Mutating a nanobody against a LAGLIDADG homing endonuclease protein

The target is a homing endonuclease LAGLIDADG domain-containing protein from Agaricomycetes.

Target sequence: MNKALKEMLVGVILGDAHIKKTGLNKAFISFEQSIKKLDYLNHLLTITKNEGLSLMNDKLREYTRTDLRNSSISQSGYFRTHSIEQLKPIADLFLDYSGKKVIPLNIAEHLTPRSLAFWIMDDGQHVKNGGLTLCTTPP

Starting nanobody, numbered sequentially along the chain: DVQLVESGGGVVQPGGSLRLSCVASGYTSSIAAYGWYRQAPGKEREKVAHIFNGGGTLYADSAKGRFTISRDESKNTVYLQMNSLRPEDTAAYYCRAMKLYRRESYWGQGTLVTVSS

Co-folded model of the target and the binder:
Amino acid sequence: MNKALKEMLVGVILGDAHIKKTGLNKAFISFEQSIKKLDYLNHLLTITKNEGLSLMNDKLREYTRTDLRNSSISQSGYFRTHSIEQLKPIADLFLDYSGKKVIPLNIAEHLTPRSLAFWIMDDGQHVKNGGLTLCTTPP
Amino acid sequence: DVQLVESGGGVVQPGGSLRLSCVASGYTSSIAAYGWYRQAPGKEREKVAHIFNGGGTLYADSAKGRFTISRDESKNTVYLQMNSLRPEDTAAYYCRAMKLYRRESYWGQGTLVTVSS
């Protein structure tokens, strides 16, 4: 797995992306965002295609959902990878043996400014991104 | 349980400066990042700037070059220095503390910034 792809995946898995192990040696990742953030979701799709991940969807799918608690209607975009062996190492990093997402003890080794930027950009509904610029030098 | 208290808002002329403060208290050791957000009347809340536990920063395009986020760990305080203020910067400004996992968050009550001639 190349560095650019890993940096993105670390950021989004710490956020809201879903990663799941399948069988003994495969995993898939799925991405979902409000339709208000389709530009961000298309950005993720483009990165995953360019980095060579096999995708179940080559275009975003859109879904409408009703919130059971208040009957509100929301719309989302979605895509996912196929189940592939290339994702096993990062699934092992973030999933325990029962498939539950955990924070690995060595998480600091995997955090970079770029992964943290994705972690913030993946932030969900009610907050628009507005374009973000990484600053690599601490004050 | 983390509590955040913002201060430093006020009324200023275009071109002016303000420094916002956010004092954090409670179990702050689990916080991975702090952020400043703003919400103008009738608009959605938007990201302004973030500072990470390692000292890295991230700015919205509208803030880059004019605003600086910083942190004084000894005081558990996060600052937003806002320079070259414009009328479109008028908003309620909110401090947010984020845990690493799923950005589980605590919010301050906000401080009002008004930029008017």

All structures and binding changes here are computed predictions, not measurements.

Q: In trial 1, do p.His50Leu and p.Arg103Tyr make the predicted association less stable?

A: Yes, much less, and the starting design stays. No reliable pose emerges. Binder His50 in CDR2 lay against target Ile120, while Arg103 in CDR3 formed salt bridges with target Asp16, Asp122 and Asp123. Tyrosine cannot replace that charge, though either mutation could be responsible.

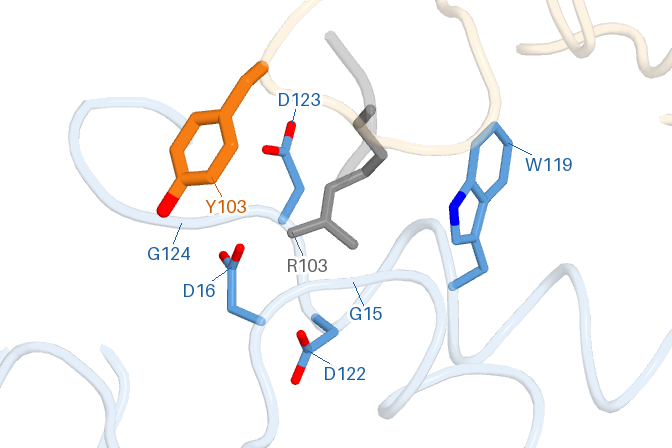
p.Arg103Tyr overlaid on the earlier pose, old side chain gray and new orange, with target Asp16, Asp122 and Asp123 in blue. In every panel, a dashed line is a polar contact in that particular model; the description keeps to bonds found in a majority of the models.

Q: In trial 2, do p.Gly56Ala and p.Tyr59Arg weaken or strengthen the modelled association?

A: They strengthen it, and both are kept. In CDR2, alanine reaches target Pro113, where glycine had no steady contact. Arginine retains tyrosine's backbone hydrogen bond with target Thr133. The added nonpolar contact may help, but neither mutation is tested alone.

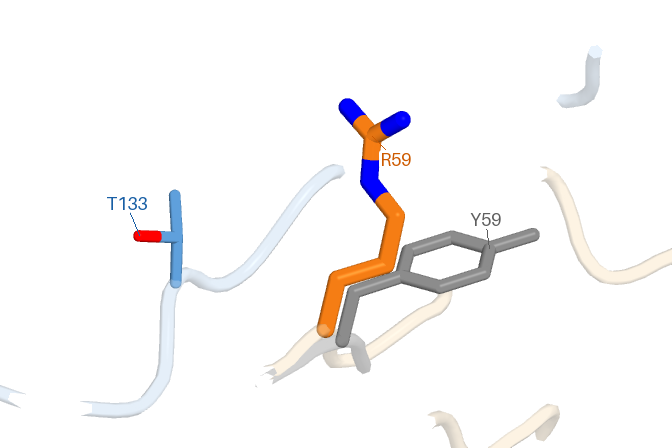
p.Tyr59Arg beside target Thr133.

Q: In trial 3, is the predicted effect of p.Ala56Met and p.Leu100Ile on affinity enhancing, neutral or detrimental?

A: Detrimental, so both are dropped. Methionine adds contacts with target Leu116 and Leu134, while isoleucine in CDR3 loses leucine's contact with target Ile107. Branching nearer the backbone may suit that hydrophobic patch less well.

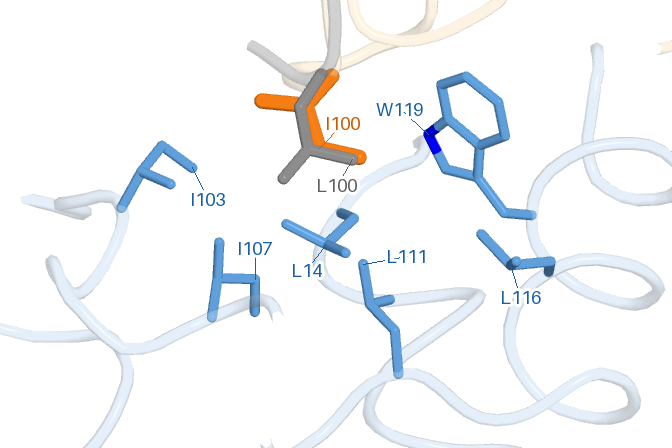
p.Leu100Ile among target Leu14, Ile103, Ile107 and Trp119.

Q: In trial 4, are p.Leu58Phe and p.Tyr101Trp expected to make a better binder?

A: No, a worse one, and neither is kept. Binder Leu58 in CDR2 spanned the target's helical Ala117 and Ile120 and its strand from Leu132 to Leu134. Phenylalanine touches only the helix, losing Ile120 and the strand. Tryptophan's wider contacts around target Ile103 apparently do not compensate.

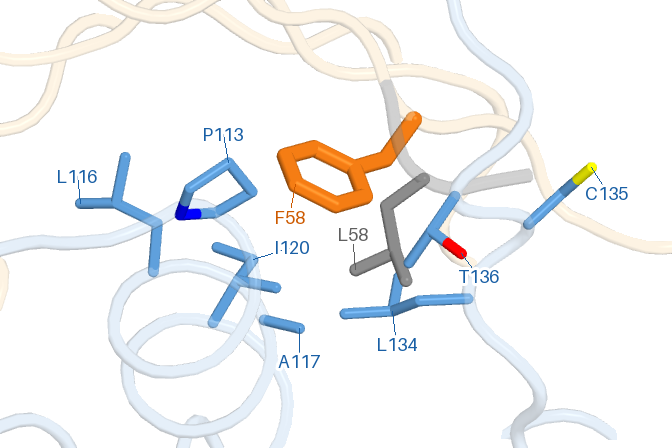
p.Leu58Phe near target Pro113, Leu116 and Ala117.

Q: In trial 5, how do p.Gly55Ser and p.Arg96Glu alter the predicted interaction?

A: It is greatly diminished, and both are discarded. CDR2 position 55 only grazes the target with either residue. In CDR3, glutamate loses arginine's salt bridge with target Asp123, and placing like charges close together is the likelier problem.

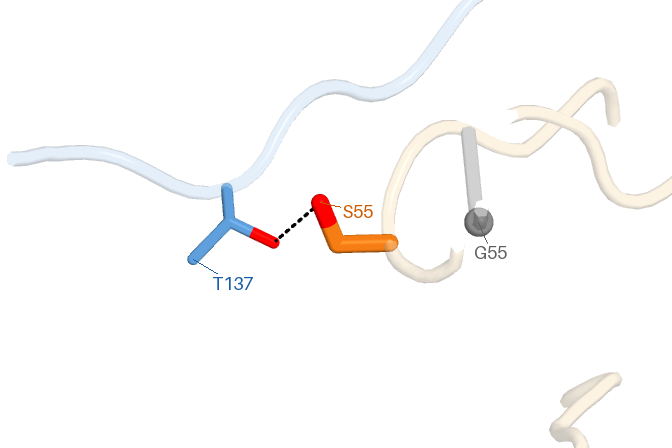
p.Gly55Ser near target Thr137.

Q: In trial 6, are p.Leu100Glu and p.Arg103Lys predicted to strengthen or weaken binding?

A: To weaken it sharply, so neither stays. The binder has no dependable pose. Glutamate brings charge to where leucine met target Leu14, Ile103, Ile107 and Trp119. Lysine remains positive but may not reproduce arginine's bridges to target Asp16 and Asp123.

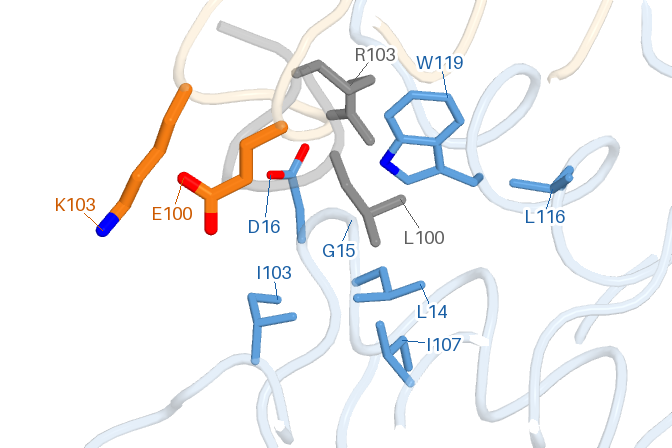
p.Leu100Glu and p.Arg103Lys overlaid on the earlier pose, near target Asp16, Ile107 and Trp119.

Q: In trial 7, do p.Phe52Gly and p.Thr57Ile make the modelled association less stable?

A: Yes, and both CDR2 mutations are dropped. Glycine removes the ring that rested on target Leu116 and Ile120, and position 57 loses its backbone hydrogen bond with target Cys135. The pose shifts, plausibly because two neighboring anchors go at once.

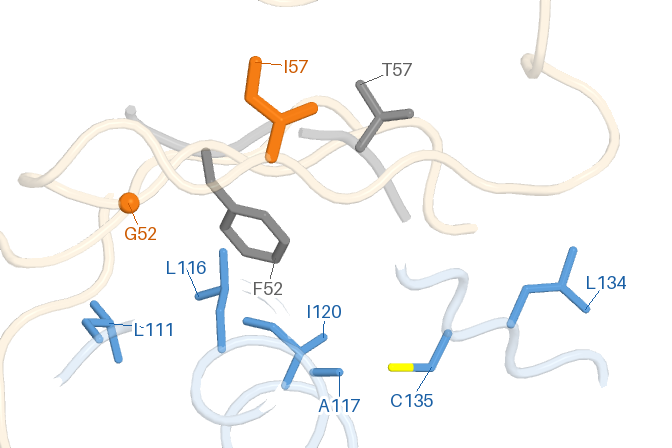
p.Phe52Gly and p.Thr57Ile near target Leu116, Ile120 and Cys135.

Q: In trial 8, do p.Lys99Arg and p.Tyr101Ser weaken or strengthen the predicted association?

A: They strengthen it and join the best design so far. In CDR3, arginine only brushes target Trp119, as lysine did, and serine gives up most of tyrosine's contact with target Ile103. The contacts do not explain the gain.

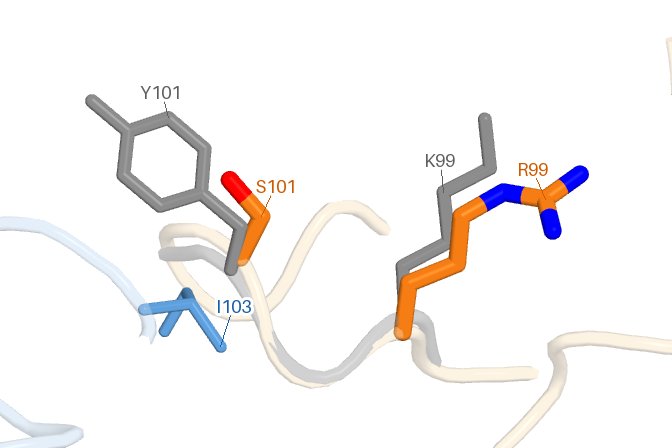
p.Tyr101Ser and p.Lys99Arg, with target Ile103.

Q: In trial 9, is the expected effect of p.Arg96Lys and p.Ser105Arg on affinity enhancing, neutral or detrimental?

A: Enhancing, and both are carried forward. Lysine preserves the salt bridge with target Asp123, and Arg105 in CDR3 adds another where serine had no steady contact. Binder Arg103 loses contacts, while framework Lys47 gains a backbone hydrogen bond with target Lys128. Extra positive charge beside the aspartate plausibly helps.

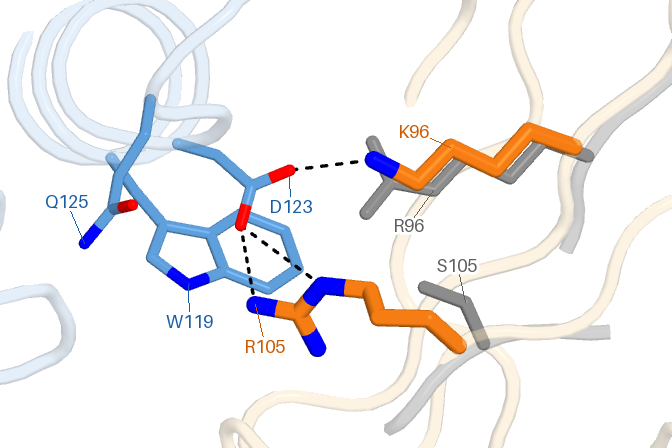
p.Arg96Lys and p.Ser105Arg around target Asp123.

Q: In trial 10, are p.Ala32Leu and p.Ser101Leu predicted to make a better binder?

A: No, it is about the same, and the best design so far stands. Leucine in CDR1 touches target Trp119, as alanine already did, and binder Leu101 restores packing against target Ile103. Extra hydrophobic bulk here seems tolerated but unrewarded.

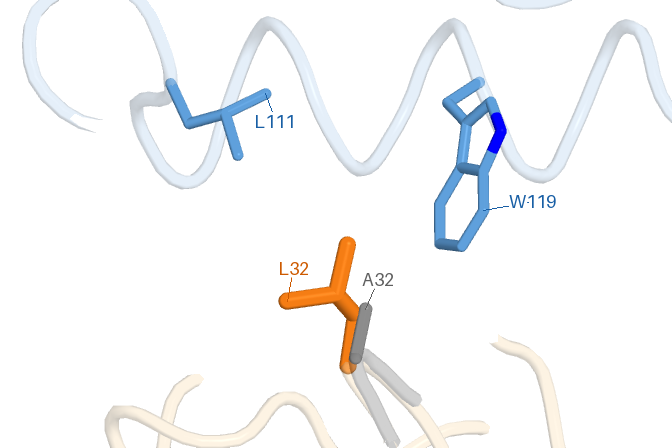
p.Ala32Leu near target Leu111 and Trp119.

Q: In trial 11, how do p.Phe52Thr and p.Arg102Leu alter the modelled interaction?

A: It is strongly diminished, so neither is kept. Threonine still meets target Leu116 but misses Ile120. In CDR3, leucine trades the salt bridge with target Asp16 for contacts with target Lys101 and Ile103. Either loss could matter.

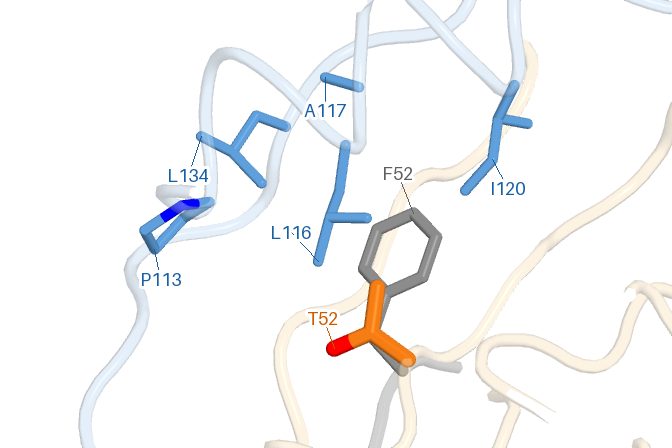
p.Phe52Thr near target Leu116 and Ile120.

Q: In trial 12, are p.Ala56Leu and p.Leu58Thr predicted to strengthen or weaken binding?

A: To weaken it greatly, and both are dropped. Binder Leu56 keeps target Pro113 and exchanges Thr136 for Leu134. Threonine at 58 retains only target Leu134, and is probably too short and polar to bridge helix and strand.

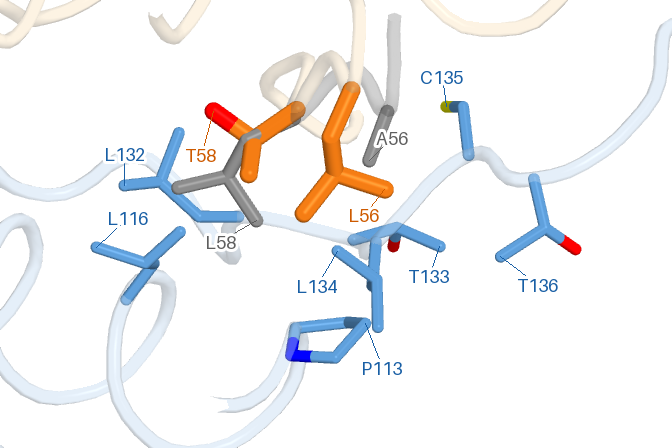
p.Leu58Thr and p.Ala56Leu near target Pro113, Leu132 and Leu134.

Q: In trial 13, do p.Leu58Arg and p.Leu100Asp make the predicted association less stable?

A: Yes, far less, and both are discarded. No convincing pose is found. The leucines occupied hydrophobic sites, one around target Ile120 and Leu134, the other at target Ile107, Leu111 and Trp119. Burying charge in either is probably costly.

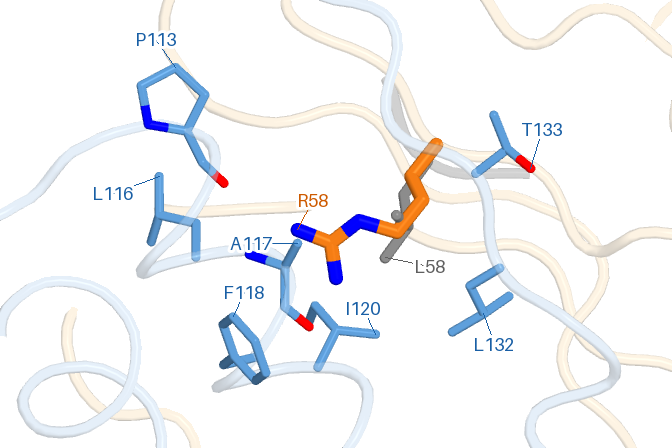
p.Leu58Arg overlaid on the earlier pose, near target Ala117, Ile120 and Leu132.

Q: In trial 14, do p.Phe52Tyr and p.Arg105Tyr weaken or strengthen the computed association?

A: They weaken it markedly and are left behind. Binder Tyr52 keeps phenylalanine's packing and adds hydrogen bonds to the backbone of target Leu116 and Ala117. Binder Tyr105 loses the salt bridge with target Asp123. That loss is the clearer suspect, though the hydroxyl at 52 may also be unwelcome.

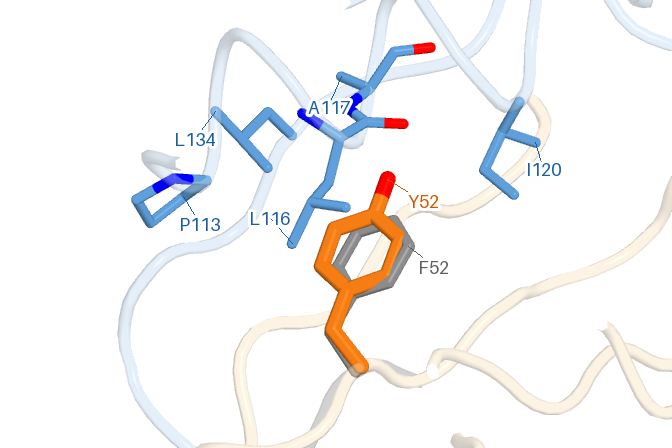
p.Phe52Tyr beside target Leu116, Ala117 and Ile120.

Q: In trial 15, is the predicted effect of p.Phe52Thr and p.Leu58Met on affinity enhancing, neutral or detrimental?

A: Highly detrimental, so neither stays. Threonine again misses target Ile120. The pose moves, and methionine lands on target Met121 and Val127, away from leucine's site. Hydrophobicity alone may not suffice at 58, although the accompanying mutation clouds this.

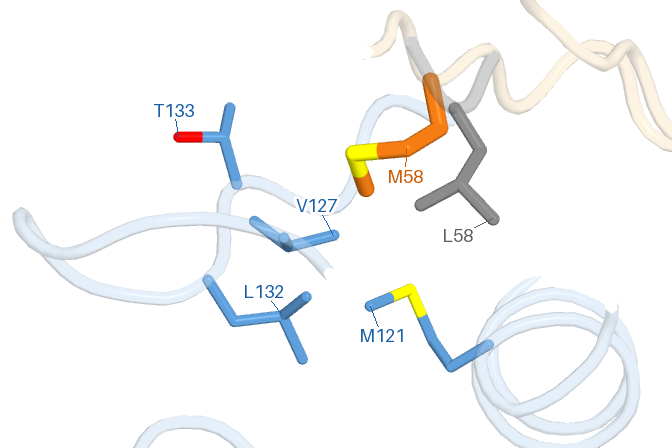
p.Leu58Met near target Met121 and Val127, with the old binder overlaid on the new pose.

Q: In trial 16, are p.Phe52Val and p.Arg99Trp expected to make a better binder?

A: No, a much worse one, and both are dropped. Valine reaches target Leu116 but not Ile120, which binder Leu58 also loses. Tryptophan, like arginine, only skims target Trp119. Uncovering Ile120 may contribute, though the pair with glycine at 52 cost less.

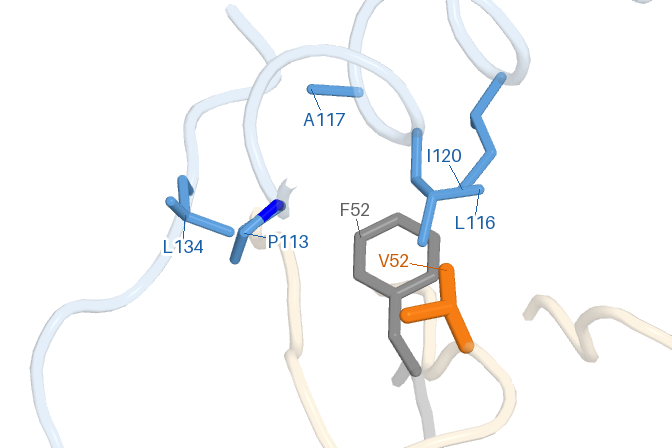
p.Phe52Val near target Leu116 and Ile120.

Q: In trial 17, how do p.Leu58Ile and p.Arg59Tyr alter the predicted interaction?

A: It is much diminished, and neither is kept. Isoleucine loses target Ile120 and Thr133, suggesting that leucine's shape matters. Tyrosine keeps the backbone bond to target Thr133 and touches Cys135, but it reverses part of trial 2 and may share the blame.

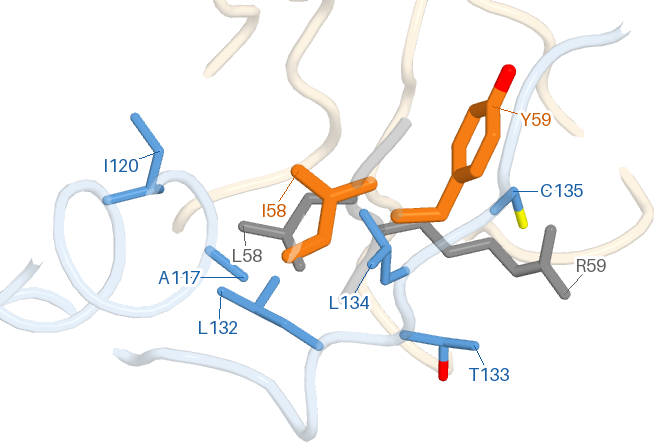
p.Leu58Ile and p.Arg59Tyr near target Ile120, Thr133 and Cys135.

Q: In trial 18, are p.Arg99Phe and p.Arg102Tyr predicted to strengthen or weaken binding?

A: To weaken it considerably, so both are discarded. Position 99 still hardly meets target Trp119. Tyrosine forfeits the salt bridge with target Asp16, echoing trial 11 and suggesting that the charge matters.

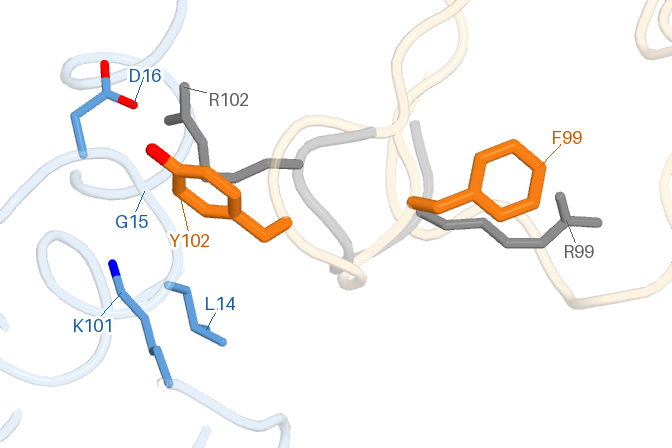
p.Arg102Tyr and p.Arg99Phe, with target Leu14, Gly15, Asp16 and Lys101.

The best design overall comes from trial 9 and carries p.Gly56Ala, p.Tyr59Arg, p.Arg96Lys, p.Lys99Arg, p.Tyr101Ser and p.Ser105Arg. It is predicted to bind far better than the start, with a confidently modelled interface.

Final sequence: DVQLVESGGGVVQPGGSLRLSCVASGYTSSIAAYGWYRQAPGKEREKVAHIFNGGATLRADSAKGRFTISRDESKNTVYLQMNSLRPEDTAAYYCKAMRLSRRERYWGQGTLVTVSS

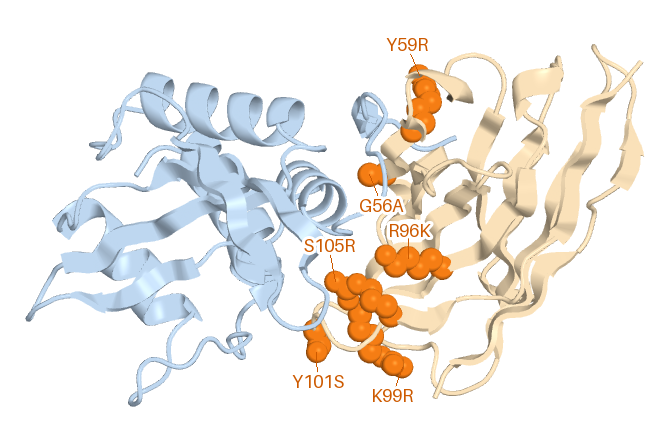
The final complex, target pale blue and binder pale orange, with side chains that differ from the start as orange spheres.

Because mutations come in pairs, preferences at single positions are inferences. The predictions favor closely fitted hydrophobic side chains on the binder: Phe52 against target Leu116 and Ile120, Leu58 between that helix and the Leu132 to Leu134 strand, and Leu100 against target Ile107, Leu111 and Trp119. Small Ala56 suits target Pro113. Binder His50 and Met98 add packing on target Ile120, while backbone hydrogen bonds tie binder Thr57 and Arg59 to the target strand and framework Arg45 and Lys47 to target Lys128.

The predictions also favor a positive CDR3, with Lys96 and Arg105 at target Asp123 and Arg102 at target Asp16. Binder Arg103 is worth retaining, although its early contacts fade. They disfavor charge at binder positions 58 and 100, reshaping either leucine, shrinking Phe52, and neutral or acidic replacements for the salt-bridging residues. Added bulk at 32, 99 or 101 brings no predicted gain.